# Nanobody replacements at an acidic face of a Sarcina ATP cone protein

A surface that mixes carboxylates with hydrophobic side chains poses an awkward problem: a binder has to cover the greasy parts without stranding charged groups away from water. The site considered here, formed by helices and loops of an ATP cone domain-containing protein from Sarcina, is such a surface, and the binder is a nanobody. Everything said here about structures and binding comes from computed predictions, with nothing measured.

Target sequence: MQVRKRNGFIRNFKTIKIEHSIINSANDVGIFLTESDIKLLVHEILYMITKVHKDSLSRVISTYELKGMVYCALINEGFSEVAESYMDIAFRKYS

Starting nanobody: DVQLVESGGGLVQPGGSLRLSCAASESISRINALAWYRQGPGEQRELVAVIRSTRPNVYADSVKGRFTISRDNAKNMVYLLMSNLRPEDTAVYYCNRRGYNPWGQGTQVTVSS

Predicted starting complex, target first:
């Protein structure tokens, strides 16, 4: 699966980048994430991606779409303050 | 600002059962997820079970089929029913809003013959 960056370049999808973003957002609001918390969040994000793009040969998603899915996973898992921190960081570059 | 106080721990023999309780200082009805974590001697804190309002409960592989998380919003309580306890379940158990500070004091569970 690949991600279209805001500059138009396409890169391979890497869960480690998502993990780092989530951890950074959690640190900004003083929230501790266990290894299992992070694994569960990543699993929920991948689940959302597969639901949207299942059976599509085109597996390119925009960084906006990916960041929106990360936000929704954080909300659903009860990390609302982390989600708000993530949203502020993730989308301020596009305003 | 929600404080969570754990109780119900104790000494139990292998194969025994315990029910842990978590009393909240405020209403938990609007909290999307609540969790039990545990920390064994010399170990890092690990996730045990999560109760979520929009998705099924999640359990660590090591406790699946033996532990049940539940909540009573009217009483502002979260529970962890532990059955068929094993020595490796020995830990301090914490109730928490998925890593939010502050953590409670926890409740000690010791499984030993």
């Amino acid at each position: 699966m690949q991600v279209r960056k805001r500059n138009g370049f396409i890169r391979n999808f890497k869960t480690i980048k998502i993990e780092h973003s989530i951890i950074n957002s959690a640190n900004d609001v003083g929230i501790f994430l266990t290894e299992s918390d992070i694994k569960l969040l990543v699993h929920e994000i991948l689940y959302m991606i597969t639901k949207v793009h299942k059976d599509s040969l085109s597996r390119v998603i925009s960084t906006y779409e990916l960041k929106g899915m990360v936000y929704c996973a954080l909300i659903n898992e009860g990390f609302s303050e982390v989600a708000e921190s993530y949203m502020d960081i993730a989308f301020r570059k596009y305003s | 600002d929600v404080q969570l106080v754990e109780s119900g721990g104790g000494l139990v023999q292998p194969g025994g059962s315990l029910r842990l309780s978590c009393a909240a200082s405020e209403s938990i009805s609007r909290i999307n997820a609540l969790a039990w974590y545990r920390q064994g001697p010399g170990e890092q804190r690990e996730l045990v079970a999560v109760i979520r309002s929009t998705r099924p409960n999640v359990y660590a592989d090591s406790v699946k089929g033996r532990f049940t998380i539940s909540r009573d919003n009217a009483k502002n309580m979260v529970y962890l029913l532990m059955s068929n306890l094993r020595p490796e379940d020995t830990a301090v158990y914490y109730c928490n809003r998925r890593g939010y500070n502050p953590w409670g004091q926890g409740t000690q569970v010791t499984v030993s013959s």

Residues are numbered sequentially along each chain, without an antibody numbering scheme. At the outset, nanobody R52, R55 and R98 face the target's D37, E44 and E77, while framework residues Y37 and L47 lie against target T34 and S36. Each variant is built on, and compared with, the best design so far, called the parent sequence.

## G99W

G99W, in CDR3, is predicted to be deleterious. The parent's glycine only grazes target I31, and with tryptophan the complex cannot be modelled with confidence, so there are no new contacts to trust. A large indole may be hard to fit where there was no side chain at all, but that remains a guess.

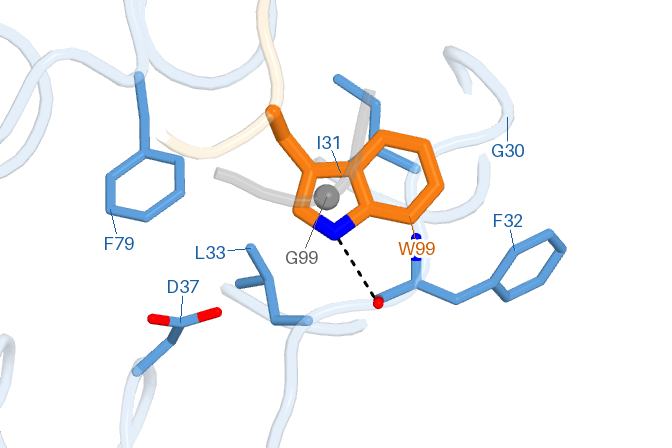
Close-up of G99W near target I31, F32, D37 and F79, with the old residue in gray, the new side chain in orange and target residues in blue. Dashes in these pictures mark polar contacts in a single prediction; some don't hold up in repeat predictions, and the text doesn't count them.

## A33I

With A33I in CDR1, predicted affinity is much lower. The alanine methyl rests against target E77, the glutamate that also pairs with nanobody R52 and R98. The isoleucine variant yields no reliable binding geometry, which leaves the cause uncertain. A branched hydrocarbon could plausibly crowd this cluster of charges, and alanine stays.

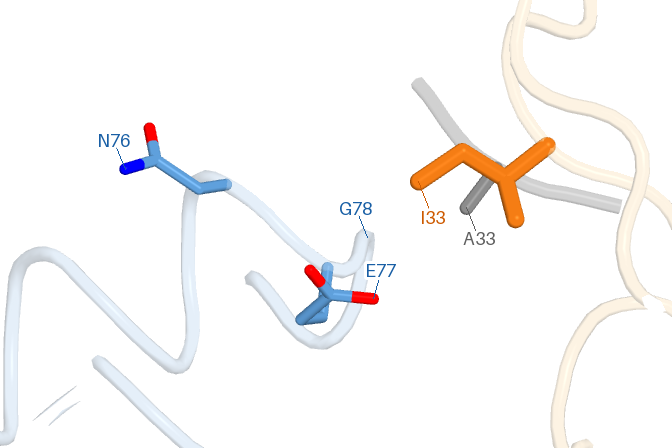
Close-up of A33I with target N76, E77 and G78.

## V58Y

V58Y, in CDR2, is predicted to be strongly beneficial. Valine and tyrosine both lie against target L40, so the partner is unchanged, but the ring offers a broader face to the leucine. Elsewhere, the backbone of nanobody L47 gains a hydrogen bond to target S36, T54 settles against target N76, and R98 reaches target G78. I infer that the ring helps seat the whole nanobody. This variant becomes the parent sequence.

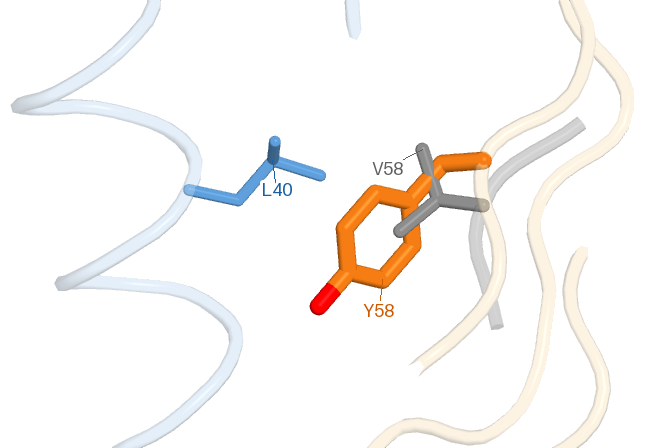
Close-up of V58Y with target L40.

## Y100R

Predicted affinity is higher with Y100R in CDR3. The tyrosine simply leans on target E81. Arginine forms a salt bridge with that glutamate, hydrogen bonds to target S80 and the backbone of G78, and lies along I31. Next door, nanobody G99 gains a main-chain hydrogen bond with target F32.

A long side chain with a cationic tip suits a spot where a hydrophobic residue adjoins a carboxylate, which probably accounts for the gain over tyrosine. R100 is carried forward alongside Y58.

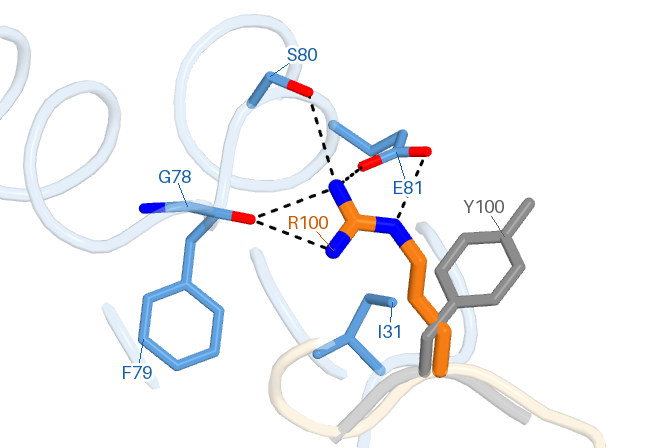
Close-up of Y100R with target I31, G78, F79, S80 and E81.

## T54G and Y58L

Together, the CDR2 replacements T54G and Y58L are predicted to be strongly deleterious. In the parent, T54 touches target N76 and hydrogen bonds to its backbone, whereas glycine keeps no stable contact. Leucine at 58 still meets target L40, though without an aromatic face.

The disturbance spreads: nanobody N32 loses its hydrogen bond to the backbone of target I75, and nanobody Y37 lets go of target D37. This variant cannot divide the loss between its replacements, and neither is kept.

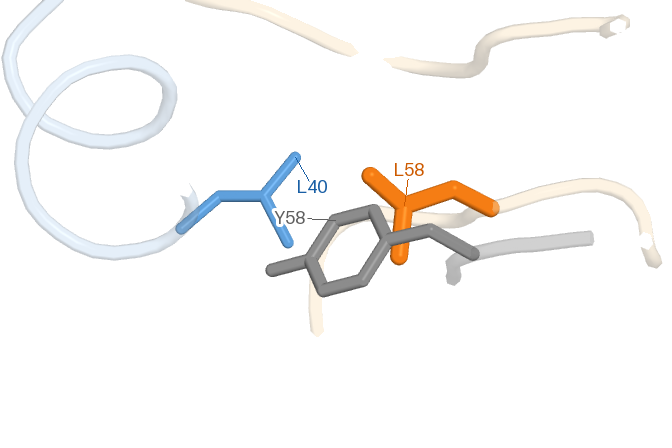
Close-up of Y58L, one of the replacements in this variant, with target L40.

## N32L

In CDR1, N32L lowers predicted affinity. Asparagine hydrogen bonds to the backbone of target I75, while leucine only brushes that residue. The likely trouble is that a purely hydrocarbon side chain has little to offer a polar main-chain group and finds almost no packing in return. The parent sequence is unchanged.

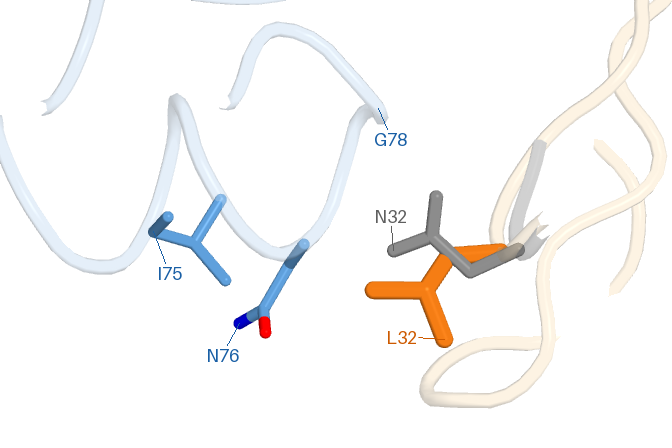
Close-up of N32L with target I75, N76 and G78.

## N32H and R100P

The combination of N32H in CDR1 and R100P in CDR3 is predicted to be beneficial. The contacts at these positions do not explain why. Histidine gives up the hydrogen bond to target I75 and has no lasting partner. Proline rests against target E81 but loses the arginine's salt bridge and its contacts with I31, G78 and S80. The main-chain bond from nanobody G99 to target F32 goes too.

What appears is a salt bridge from nanobody R97 to target E81. Proline restricts the backbone and might hold CDR3 in a shape that lets R97 take over, but neither replacement can be credited alone. Both enter the parent sequence.

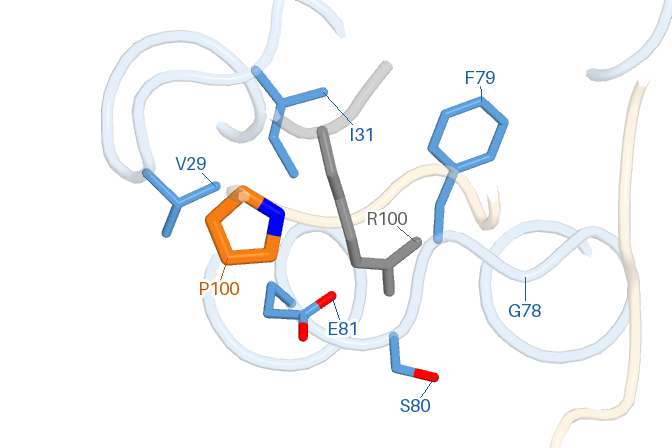
Close-up of R100P, one of the replacements in this variant, with target V29, I31, G78, S80 and E81.

## P100V

Predicted affinity falls sharply with P100V. Proline sits against target E81, while valine makes no consistent contact with the target. The R97 salt bridge to E81 disappears, as does the packing of nanobody A33 on target E77. Since the residues are similar in size, the difference probably lies in backbone geometry: valine lacks the constraining ring and tends to prefer an extended chain. Proline is retained.

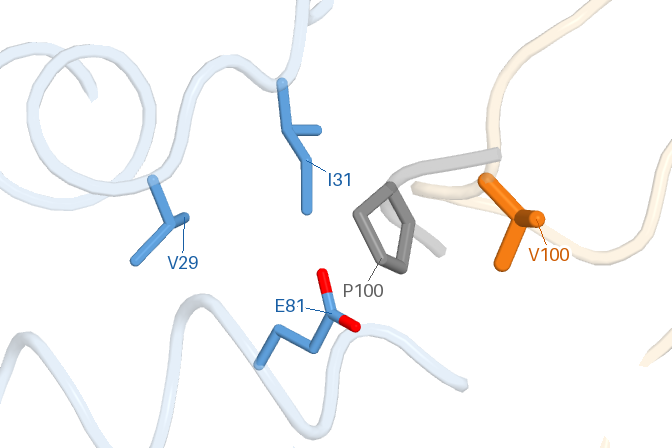
Close-up of P100V with target V29, I31 and E81.

## R98S

R98S, in CDR3, is predicted to be deleterious. The arginine bridges target D37 and E77, hydrogen bonds to the E77 backbone and lies against F79. Serine is short and uncharged, and only skims G78.

The interface partly reorganizes. Nanobody R97 leaves target E81 to pair with D37 and the E77 backbone, and R55 gains a hydrogen bond to target Y47. That a neighbouring arginine moves in suggests this acidic spot attracts a cation, but the repair is apparently incomplete, and R98 stays.

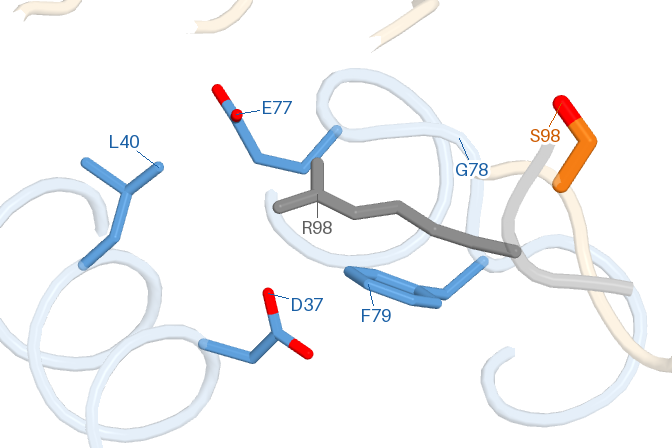
Close-up of R98S with target D37, L40, E77, G78 and F79.

## P100I

With P100I, predicted affinity is far lower than the parent's. Isoleucine exchanges proline's contact with target E81 for one with I31. Nanobody R98 also picks up target G78, and N101 hydrogen bonds to the backbone of target G30.

These added contacts give no obvious reason for the loss. Isoleucine and valine both branch at the beta carbon, however, and both fare badly, so CDR3 may accommodate that shape poorly here. The parent keeps P100.

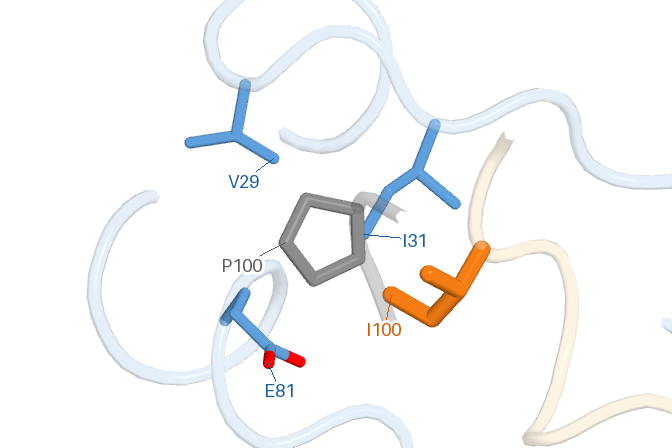
Close-up of P100I with target V29, I31 and E81.

## G99S

G99S is predicted to be neutral. Serine, like glycine, makes only glancing contact with target I31 and E81. Position 99 seems to accept a small side chain, unlike the bulky tryptophan tried on the starting design. The salt bridge from nanobody R97 to target E81 is lost without evident cost, so it is unlikely to be essential. With nothing gained, glycine remains.

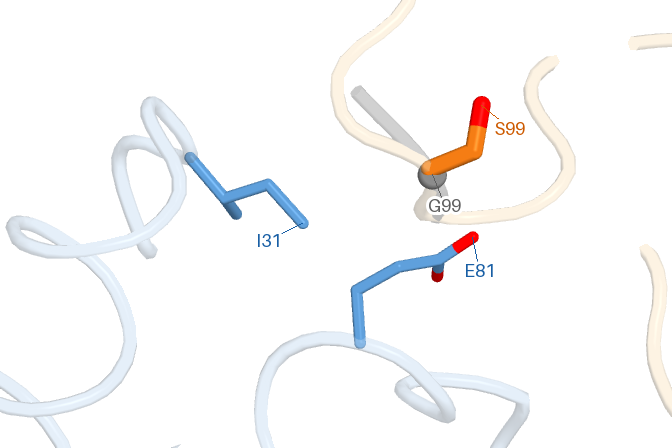
Close-up of G99S with target I31 and E81.

## Y58D

Replacement Y58D gives lower predicted affinity. The tyrosine ring covers target L40, which aspartate scarcely reaches. A short carboxylate is a poor partner for leucine, and it brings negative charge to an already acidic surface.

Nanobody H32 gains a hydrogen bond to the backbone of target N76, but A33, T54 and R55 lose their packing against target E77, N76 and Y47, respectively. Tyrosine is kept.

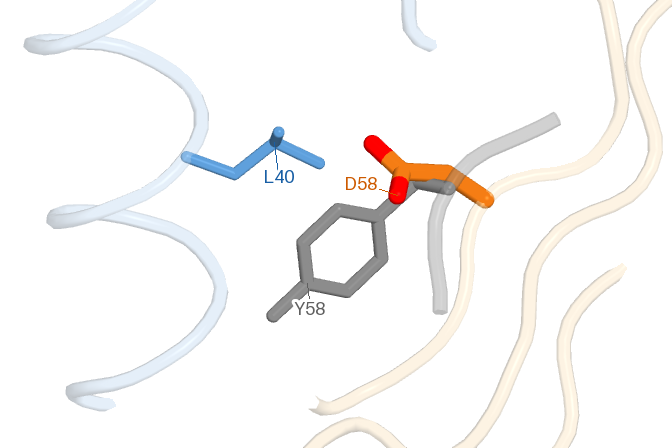
Close-up of Y58D with target L40.

## Y58L

On its own, Y58L is predicted to be deleterious. Leucine preserves the contact with target L40, yet nanobody A33, T54 and R55 lose the same packing as with aspartate. Hydrophobicity alone thus seems insufficient. Tyrosine outperforms valine, leucine and aspartate, which suggests that its broad ring helps position the neighbouring loops, and it stays in the parent sequence.

The drop is smaller than when T54G accompanied this replacement. That hints at a contribution from T54, although the parents differ.

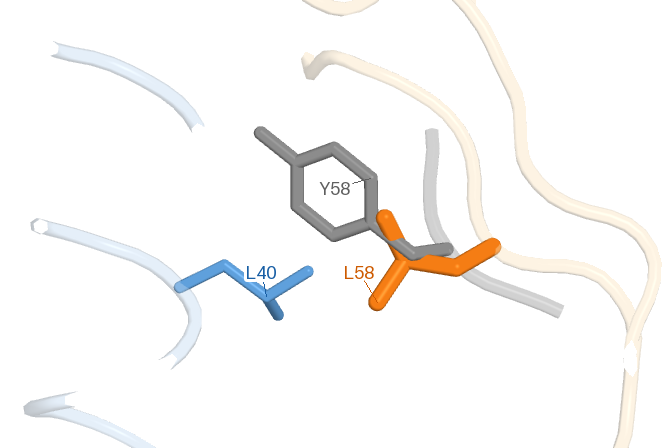
Close-up of Y58L with target L40.

## T54V and R98Y

Pairing T54V in CDR2 with R98Y in CDR3 greatly lowers predicted affinity. Valine has much the same shape as threonine and still touches target N76, but it lacks the hydroxyl. Tyrosine keeps the arginine's contact with target F79 while losing the salt bridges to D37 and E77 and the hydrogen bond to the E77 backbone.

Given R98S, the missing charge is a reasonable suspect, but a cost from T54V cannot be excluded. Neither replacement is carried forward.

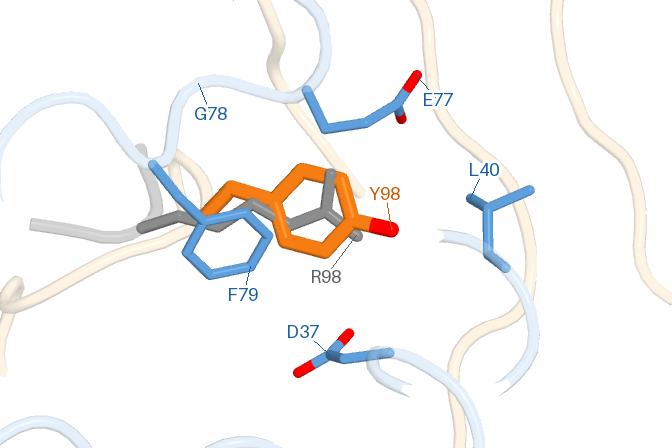
Close-up of R98Y, one of the replacements in this variant, with target D37, L40, E77, G78 and F79.

## A33P

A33P is predicted to be deleterious. Proline retains alanine's contact with target E77 and adds G78, but nanobody T54 comes away from target N76 and R97 from E81. The ring may distort CDR1 or nudge the nanobody out of position. Taken with A33I, this suggests there is little room beside E77 for more than a methyl group, and alanine remains.

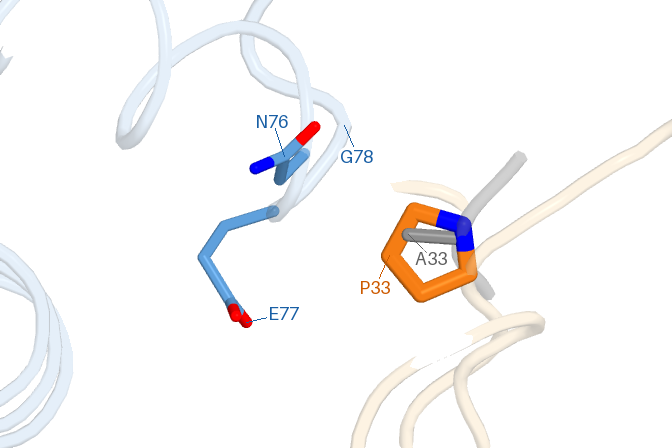
Close-up of A33P with target N76, E77 and G78.

## R98T

Predicted affinity is lower with R98T. Threonine holds no persistent contact with the target, so the arginine's interactions with D37, E77 and F79 all go. Nanobody R97 also loses target E81, this time without moving to D37. As with serine, a small hydroxyl side chain appears to lack the reach and charge needed between these carboxylates. The parent keeps R98.

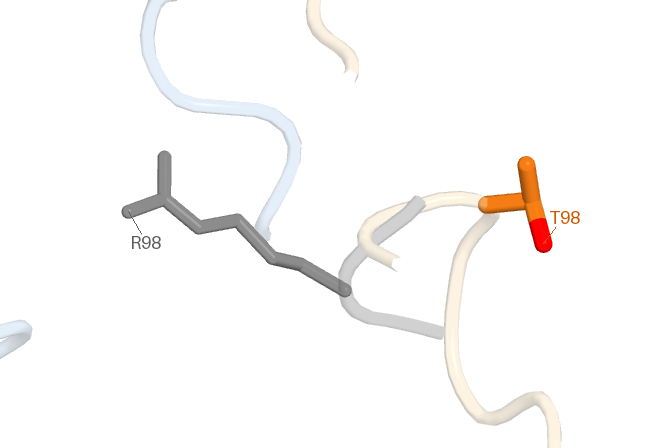
Close-up of R98T, with the parent binder overlaid on the new pose and no target residue near enough to be drawn.

## What this target asks of a binder

The best design overall carries N32H, V58Y and Y100P. Its predicted affinity is much higher than that of the starting nanobody, and its interface is modelled with confidence.

Final nanobody: DVQLVESGGGLVQPGGSLRLSCAASESISRIHALAWYRQGPGEQRELVAVIRSTRPNYYADSVKGRFTISRDNAKNMVYLLMSNLRPEDTAVYYCNRRGPNPWGQGTQVTVSS

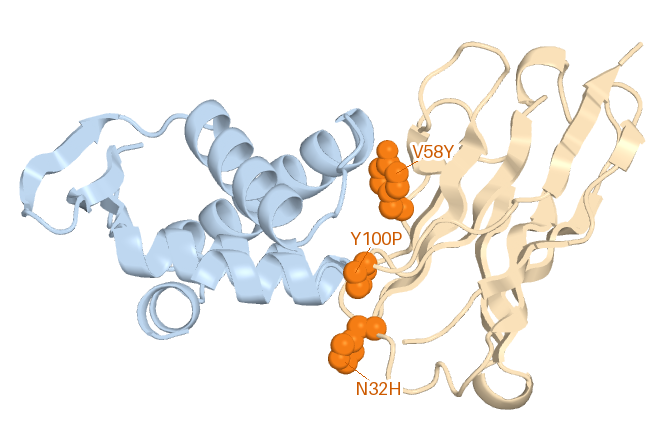
The whole final complex, with the target in pale blue, the nanobody in pale orange and the side chains that differ from the start as orange spheres.

The predictions favor long, positively charged side chains opposite the target's acidic residues. The evidence is clearest for nanobody R98, which spans target D37 and E77. R52 pairs with target E44 and E77, and R55 with E44, although neither was varied. The same caveat applies to the framework contacts of Y37 with target T34 and D37, and of L47 with S36 and L40. Nanobody D1 sits near the like charge of target E81, an untested possible liability.

Over target L40, the models prefer tyrosine at position 58, the largest predicted gain from a single replacement. They also favor alanine at 33, a small residue at 99, and proline at 100 in the company of H32, whose own contribution is unresolved. Arginine at 100 also improves on the original tyrosine. Threonine at 54 is worth keeping against target N76, though it was never replaced alone.

The predictions argue against uncharged residues at 98, aliphatic or acidic ones at 58, isoleucine or proline at 33, tryptophan at 99, leucine at 32, and beta-branched hydrocarbons at 100.